Biochemist: This site on the META domain-containing protein mixes greasy side chains with arginines and exposed backbone. How does a binder cover the nonpolar patches while satisfying the polar groups between them?

Target: MQLLSASRGKEKLSEKPAAQVPDSPLRVTYWKLTRQGDAPVSVAERQREPHVILATSEARLSGNGGCNSLMGGYEADGDQLRFKGLAGTMMACAQGMAQETQFLQALETVRRDRLAGRQLDLLGADNAVVARFEAVALR

Starting binder: SARERVLRFFELFDKIERAIFALDDEAYERYLEEYRRFVEENPNKEFRAYFNFIKELYEVQKKRRQ

Modelled complex:
């Protein structure tokens, strides 16, 4: 009498490889500031997260430094990026004034951008990262 | 005052920007109408330019939903 043995090895669950995350577009993305140089970013109650959005037409931008709104323009060519004509409201902030000032100053120094998935690095003339952003999901 | 107009402009823009990126079309339409009236009542080159800017943001974000 022959013993039938259907020993099936444990079927391993297929682990899906980590998906390659496509770069978020530089333009018309909500870029939330996550780091200034090596410093973390904080958002005071009743203030907006610091952010920028770059329009495609007329090369304009909008944003907020936490307390004050920001607007202006930019020039972009390849990975070269320079902000121009930055202006905004100049209200005295109860909190976050130093962070906002540093943010605006950092933007004036930007010369290049670098996209990697949902991350945007803005680089100065020496290629140091002066500001880092994350794309906020649309939903 | 001129300062009050500028602050109101930034407030309206902020609301619309939030609506666009929250995918809230009803709020967008509501605030866009407020913005349109504001620009009509307060003629200004920059207010008009950013009215066009906000409409671009909406149209691009709407296409990206698909």
């Amino acid at each position: 009498m022959q013993l039938l043995s259907a020993s099936r090895g444990k079927e391993k669950l297929s682990e899906k490889p980590a998906a390659q995350v496509p770069d978020s577009p530089l333009r018309v993305t909500y870029w939330k500031l996550t780091r200034q140089g090596d410093a973390p970013v904080s958002v005071a109650e009743r203030q907006r997260e610091p952010h920028v959005i770059l329009a495609t037409s007329e090369a304009r931008l909008s944003g907020n430094g936490g307390c004050n709104s920001l607007m202006g323009g930019y020039e972009a060519d390849g990975d070269q990026l320079r902000f121009k004509g930055l202006a905004g409201t100049m209200m005295a902030c109860a909190q976050g004034m130093a962070q906002e000032t540093q943010f605006l100053q950092a933007l004036e120094t930007v010369r290049r951008d670098r996209l990697a998935g949902r991350q945007l690095d803005l680089l100065g003339a020496d290629n140091a990262v002066v500001a880092r952003f994350e794309a906020v999901a649309l939903r | 005052s001129a300062r009050e107009r500028v602050l109101r402009f930034f407030e309206l823009f902020d609301k619309i920007e939030r609506a666009i990126f929250a995918l809230d079309d009803e709020a967008y339409e509501r605030y866009l109408e407020e913005y349109r009236r504001f620009v009509e009542e307060n003629p200004n080159k920059e207010f008009r330019a950013y009215f066009n800017f906000i409409k671009e943001l909406y149209e691009v974000q709407k296409k990206r939903r698909q």

Structural biologist: This 66-residue minibinder lays its first and third helices across the target's strands and loops. Every structure and binding outcome here is a computer prediction, not a measurement.

Biochemist: Suppose I say F9L+L23G would impair recognition of the target. True?

Structural biologist: Not true; predicted recognition improves. Leu9 in helix 1 keeps phenylalanine's contact with target Met71. Loop residue 23 gives up packing against target Leu138 and Arg139, while binder Phe10, Ala49 and Arg65 gain contacts. Glycine may let the helices settle, but either mutation could be responsible. This becomes the parent.

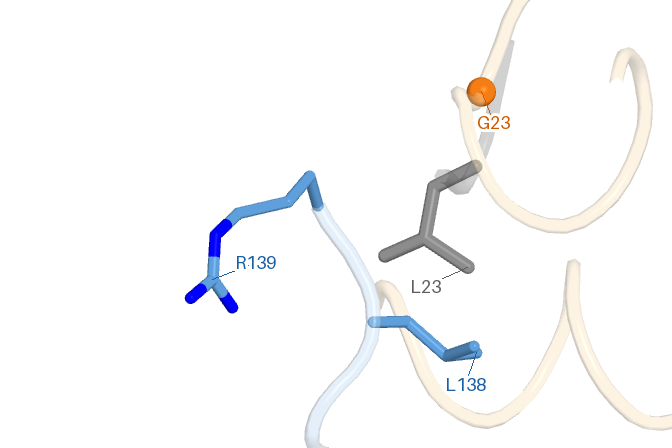
L23G near target Leu138 and Arg139, with the old side chain gray, the new orange and target residues blue. Only one of the repeated predictions is pictured each time, with dashes for its possible hydrogen bonds; only those that persist from model to model count as bonds in the text.

Biochemist: Can you tell me whether E17L+E56L improves or worsens binding?

Structural biologist: It greatly worsens predicted binding, leaving no reliable pose. In the parent, Glu17 on helix 1 pairs with target Arg48 and hydrogen-bonds to His51 and Ser62; Glu56 on helix 3 hydrogen-bonds to target Thr56. Leucine can do neither job.

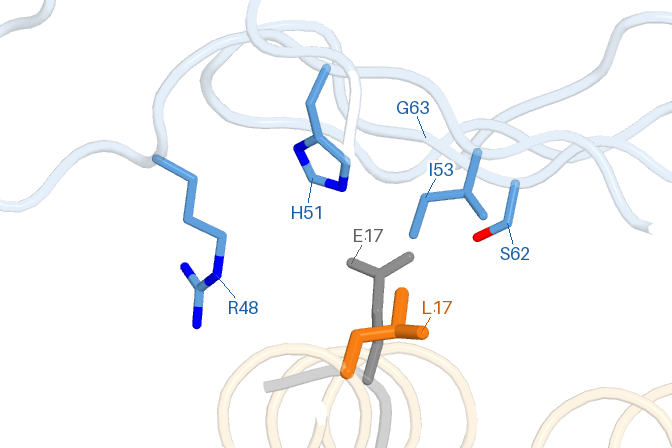
E17L near target Arg48, His51 and Ser62.

Biochemist: How does S1D+K45A+Y50F change affinity?

Structural biologist: It probably lowers it. Binder positions 1 and 45 have no lasting target contact either way. Phe50 in helix 3 still rests on target Arg60 and Met71 but lacks tyrosine's hydrogen bonds to the Leu61 and Gly72 backbone. That visible loss need not be the cause.

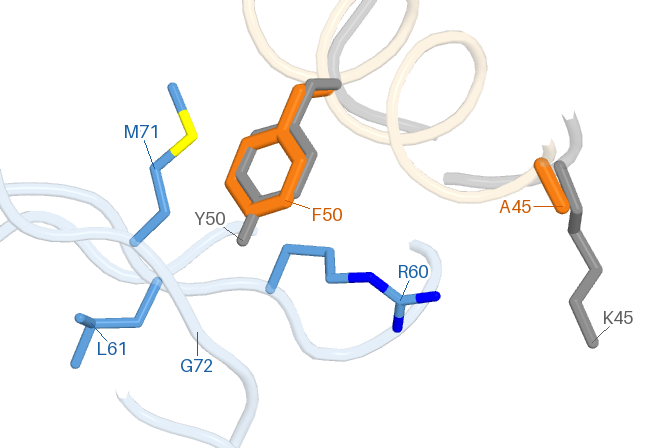
Y50F and K45A, with target Arg60, Leu61, Met71 and Gly72.

Biochemist: Would it bind better or worse after F21Q+E56A?

Structural biologist: Far worse, the prediction says. Phe21 in helix 1 covers target Tyr30, Ile53 and Leu138; glutamine keeps only Tyr30 and adds a hydrogen bond to Arg48. Ala56 cannot hydrogen-bond to target Thr56. Both losses plausibly matter.

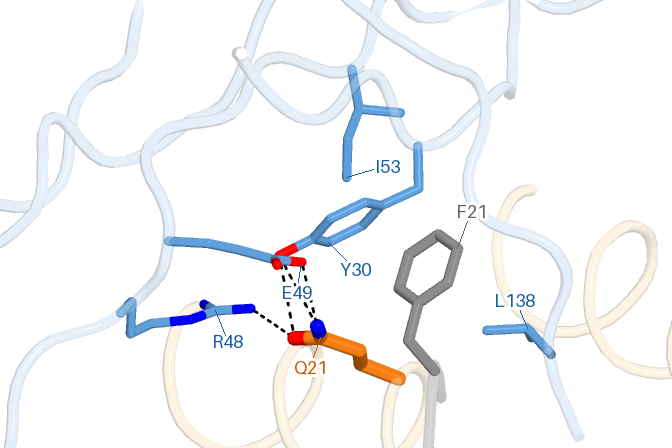
F21Q among target Tyr30, Arg48, Ile53 and Leu138.

Biochemist: F13L+A49V+F53Q would impair recognition. True?

Structural biologist: True, severely, with no convincing pose predicted. The parent's Phe13 sits on target Ser62 and Met71, Ala49 on Arg60, and Phe53 across Ile53 to Ala55 and Arg60 to Ser62. Losing both flat rings probably removes much of the packing.

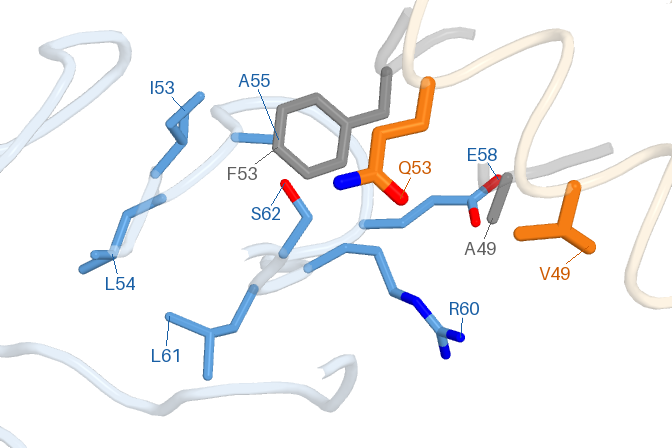
F53Q and A49V near target Ile53, Ala55 and Arg60.

Biochemist: Does F10Y+F13N+F21Y improve or worsen binding?

Structural biologist: It sharply worsens predicted binding, and the placement becomes uncertain. The parent's Phe10 lies against target Ser69 to Met71, Gly88 and Thr89. All three mutations put polar groups where helix 1 packs a phenylalanine, which may make burial costly.

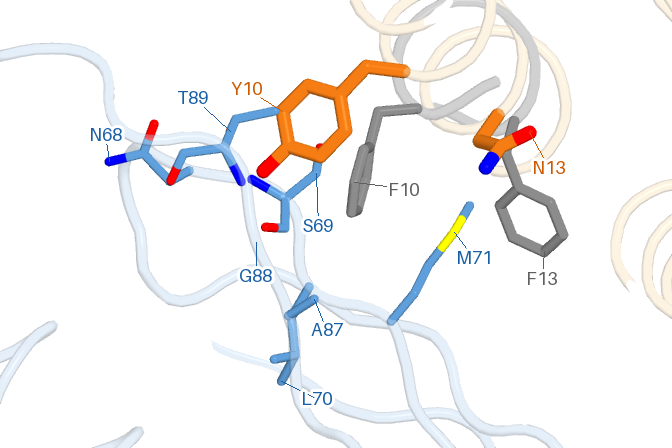
F10Y and F13N laid onto the parent's pose, near target Ser69, Met71 and Thr89.

Biochemist: What does I16A+Y50F do to affinity?

Structural biologist: It probably raises it, so this is the new parent. Phe50 again keeps its packing on target Arg60 and Met71 without the hydrogen bonds, so the hydroxyl looks dispensable. Binder Glu17 loses its bond to target Ser62, and position 16 in helix 1 has no stable target contact. These contacts don't explain the gain.

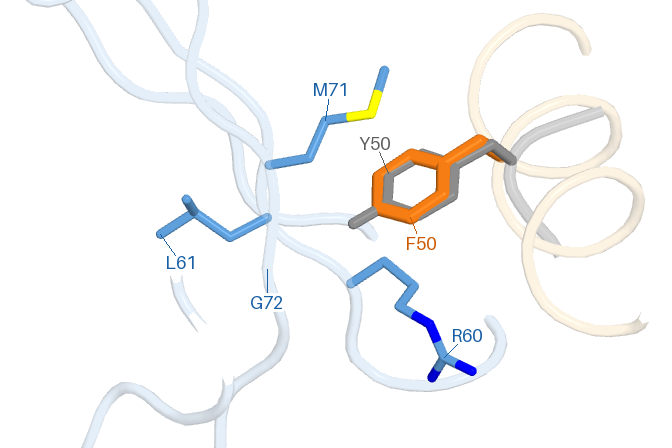
Y50F beside target Arg60, Leu61, Met71 and Gly72.

Biochemist: Better or worse binding after E17N+A49R?

Structural biologist: Much worse, as modelled. Asn17 hydrogen-bonds to target Arg48 but forfeits the salt bridge and the contacts with His51 and Ile53. Arg49 in helix 3 pairs with target Glu58, yet brings positive charge close to Arg60, which may offset that benefit.

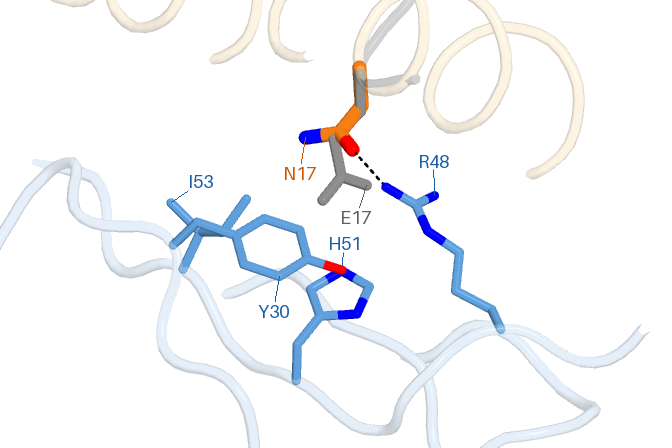
E17N near target Arg48, His51 and Ile53.

Biochemist: Say I claim E46F+V60M would impair recognition. True?

Structural biologist: True, predicted recognition suffers. In helix 3, Phe46 trades a salt bridge with target Arg60 for packing on Met71, while Met60 touches target Val28 as valine does. I suspect the lost charge pair, though it isn't isolated.

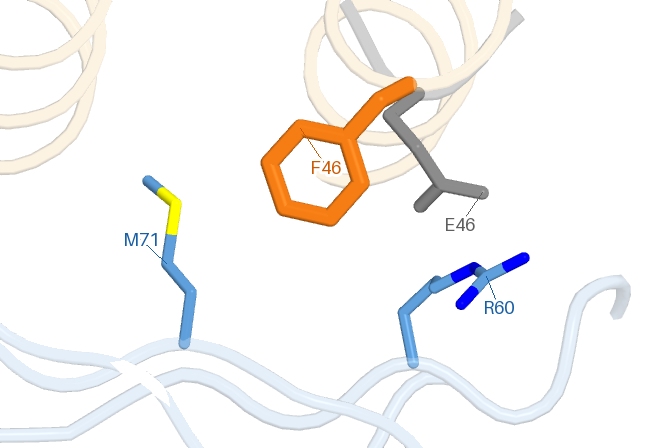
E46F near target Arg60 and Met71.

Biochemist: Can you tell me whether L9Y+R64K helps or hurts binding?

Structural biologist: It is expected to hurt. Tyr9 retains the contact with target Met71. Arg64 in helix 3 hydrogen-bonds to the target's Val28 backbone, whereas lysine merely grazes that loop. Charge alone may not replace arginine's reach and hydrogen-bond donors.

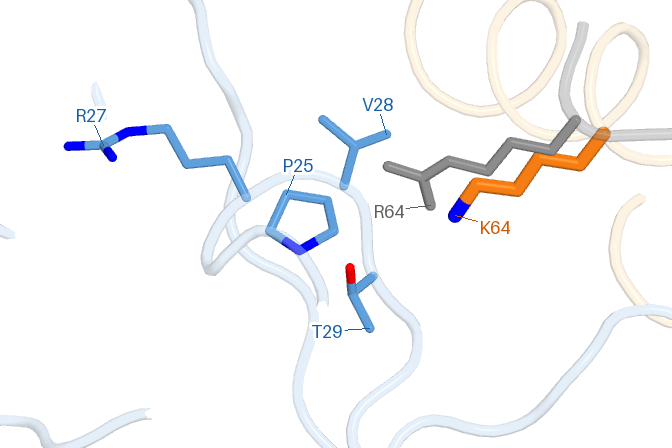
R64K near target Arg27, Val28 and Thr29.

Biochemist: How does L9F+E17S+F21Q change affinity?

Structural biologist: It probably lowers it. Phe9 still meets target Met71, and Ser17 replaces the Arg48 salt bridge with a hydrogen bond. Gln21 hydrogen-bonds to target Tyr30, Arg48 and Glu49 but leaves Ile53 and Leu138. The new polar contacts apparently don't repay the losses.

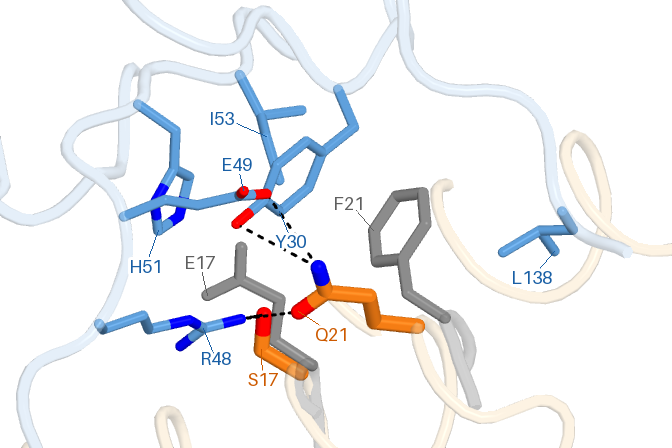
F21Q and E17S near target Tyr30, Arg48, Glu49 and Ile53.

Biochemist: Would it bind better or worse after E17Y+E56H+R65S?

Structural biologist: Far worse, by prediction, without a dependable pose. Rings replace the carboxylates that engage target Arg48 and the Thr56–Ser57 loop, and probably suit neither place. Serine also removes the long side chain resting on target Leu138.

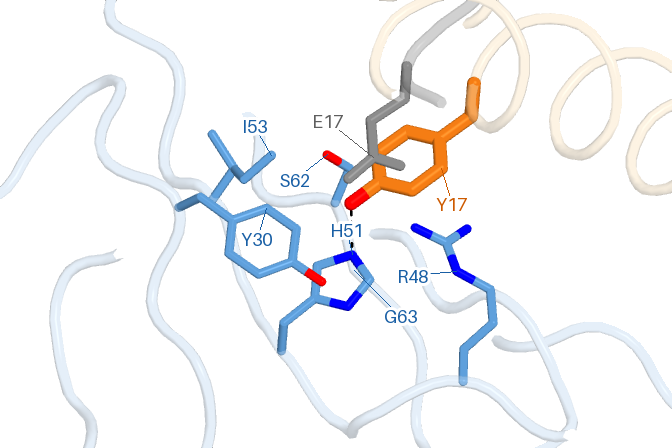
E17Y near target Arg48, His51 and Ile53.

Biochemist: F21W+F50T+E56L would impair recognition. True?

Structural biologist: True, and heavily; no clear binding mode is predicted. Tryptophan may crowd the target's Tyr30 and Ile53, threonine offers little to cover Arg60 and Met71, and leucine cannot hydrogen-bond to Thr56 and Ser57. Their shares can't be separated.

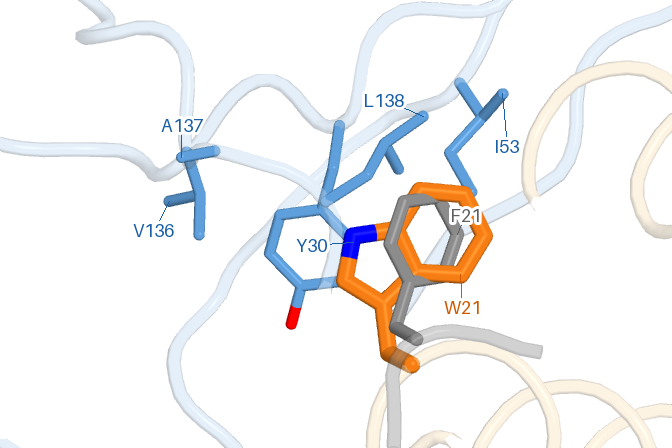
F21W near target Tyr30, Ile53 and Leu138.

Biochemist: Does L7I+L57S improve or worsen binding?

Structural biologist: It greatly worsens predicted binding. Position 7 in helix 1 loses only a glancing contact with target Thr89. Leu57 in helix 3 packs against target Ile53, while serine just brushes Val28. An unfilled hydrophobic space seems the likelier cause.

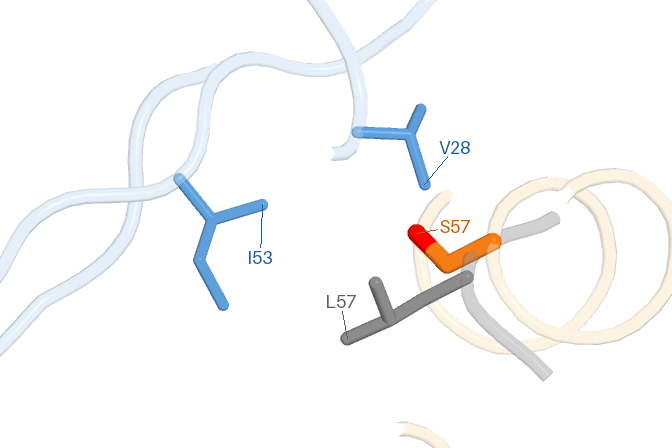
L57S near target Val28 and Ile53.

Biochemist: What happens to affinity with N52D+F53Y?

Structural biologist: It probably falls steeply, and the pose becomes doubtful. In the parent, Asn52 skims target Ser57 and Glu58, so aspartate might be repelled. Phe53 fits closely against the target's strands, perhaps leaving no room for a hydroxyl.

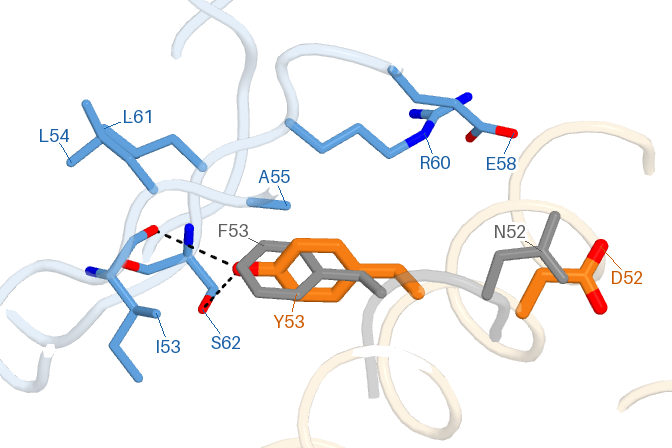
F53Y and N52D near target Ile53, Glu58 and Arg60.

Biochemist: Better or worse after Y35F+K63E+R65Y?

Structural biologist: Better, as predicted, making this the parent. At the end of helix 3, Tyr65 packs on target Ala137 where arginine meets Leu138. The ring may suit that nonpolar edge. Positions 35, in helix 2, and 63 stay off the interface but could contribute indirectly.

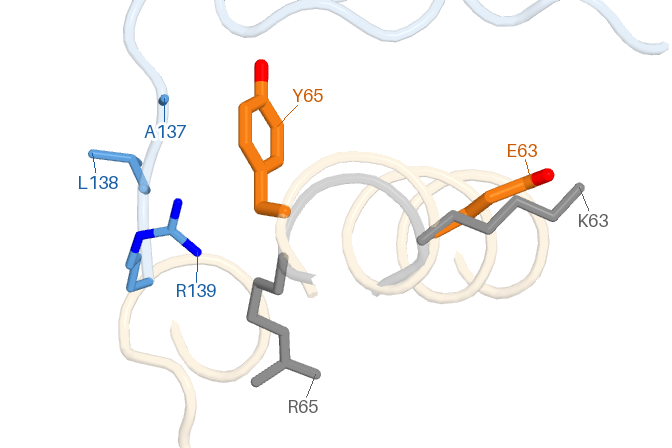
R65Y and K63E, with target Ala137, Leu138 and Arg139.

Biochemist: I propose that V6R+R18E would impair recognition. True?

Structural biologist: Not true; predicted recognition holds about steady, and the parent stays. In helix 1, position 6 makes no persistent target contact. Glu18 removes a like-charge encounter with target Arg48, but also the packing there, and forms no salt bridge. Those effects may cancel.

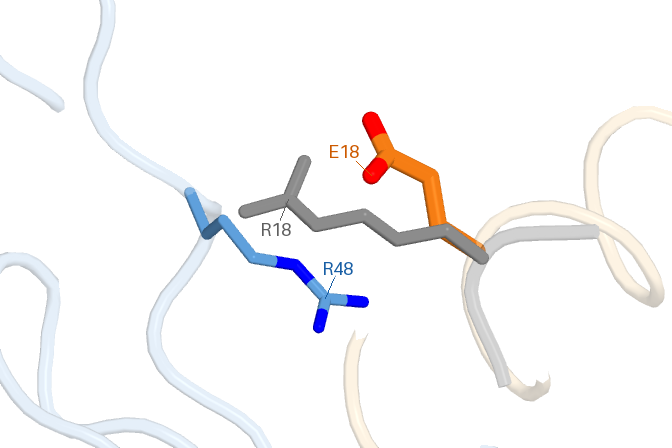
R18E near target Arg48.

Biochemist: Which design is best overall?

Structural biologist: The one carrying F9L+I16A+L23G+Y35F+Y50F+K63E+R65Y. It has a confidently modelled interface and far better predicted binding than the start.

Its sequence: SARERVLRLFELFDKAERAIFAGDDEAYERYLEEFRRFVEENPNKEFRAFFNFIKELYEVQKERYQ

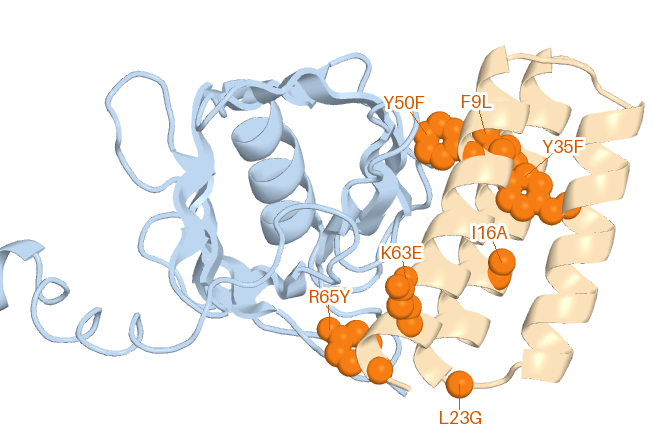
The final complex, with the target pale blue, the binder pale orange and side chains that differ from the start as orange spheres.

Biochemist: So what does this target want from a binder?

Structural biologist: The predictions favor a hydrophobic center with well-placed polar groups around it, though mutations always come in groups, so individual roles are inferred. Binder Phe10, Phe13 and Phe50, with Leu9, surround target Met71. Binder Phe21, Phe53 and Leu57 cover target Ile53 and its neighbors, and Tyr65 suits the edge at Ala137.

Around that center, they favor binder Asp14 and Glu17 facing target Arg48, Glu46 facing Arg60, Glu56 hydrogen-bonding to Thr56 and Ser57, and Arg64 reaching the backbone near Val28. They argue against shrinking the central side chains or making them polar, replacing those glutamates, or adding positive charge beside target Arg60, even when a new hydrogen bond or salt bridge comes in exchange.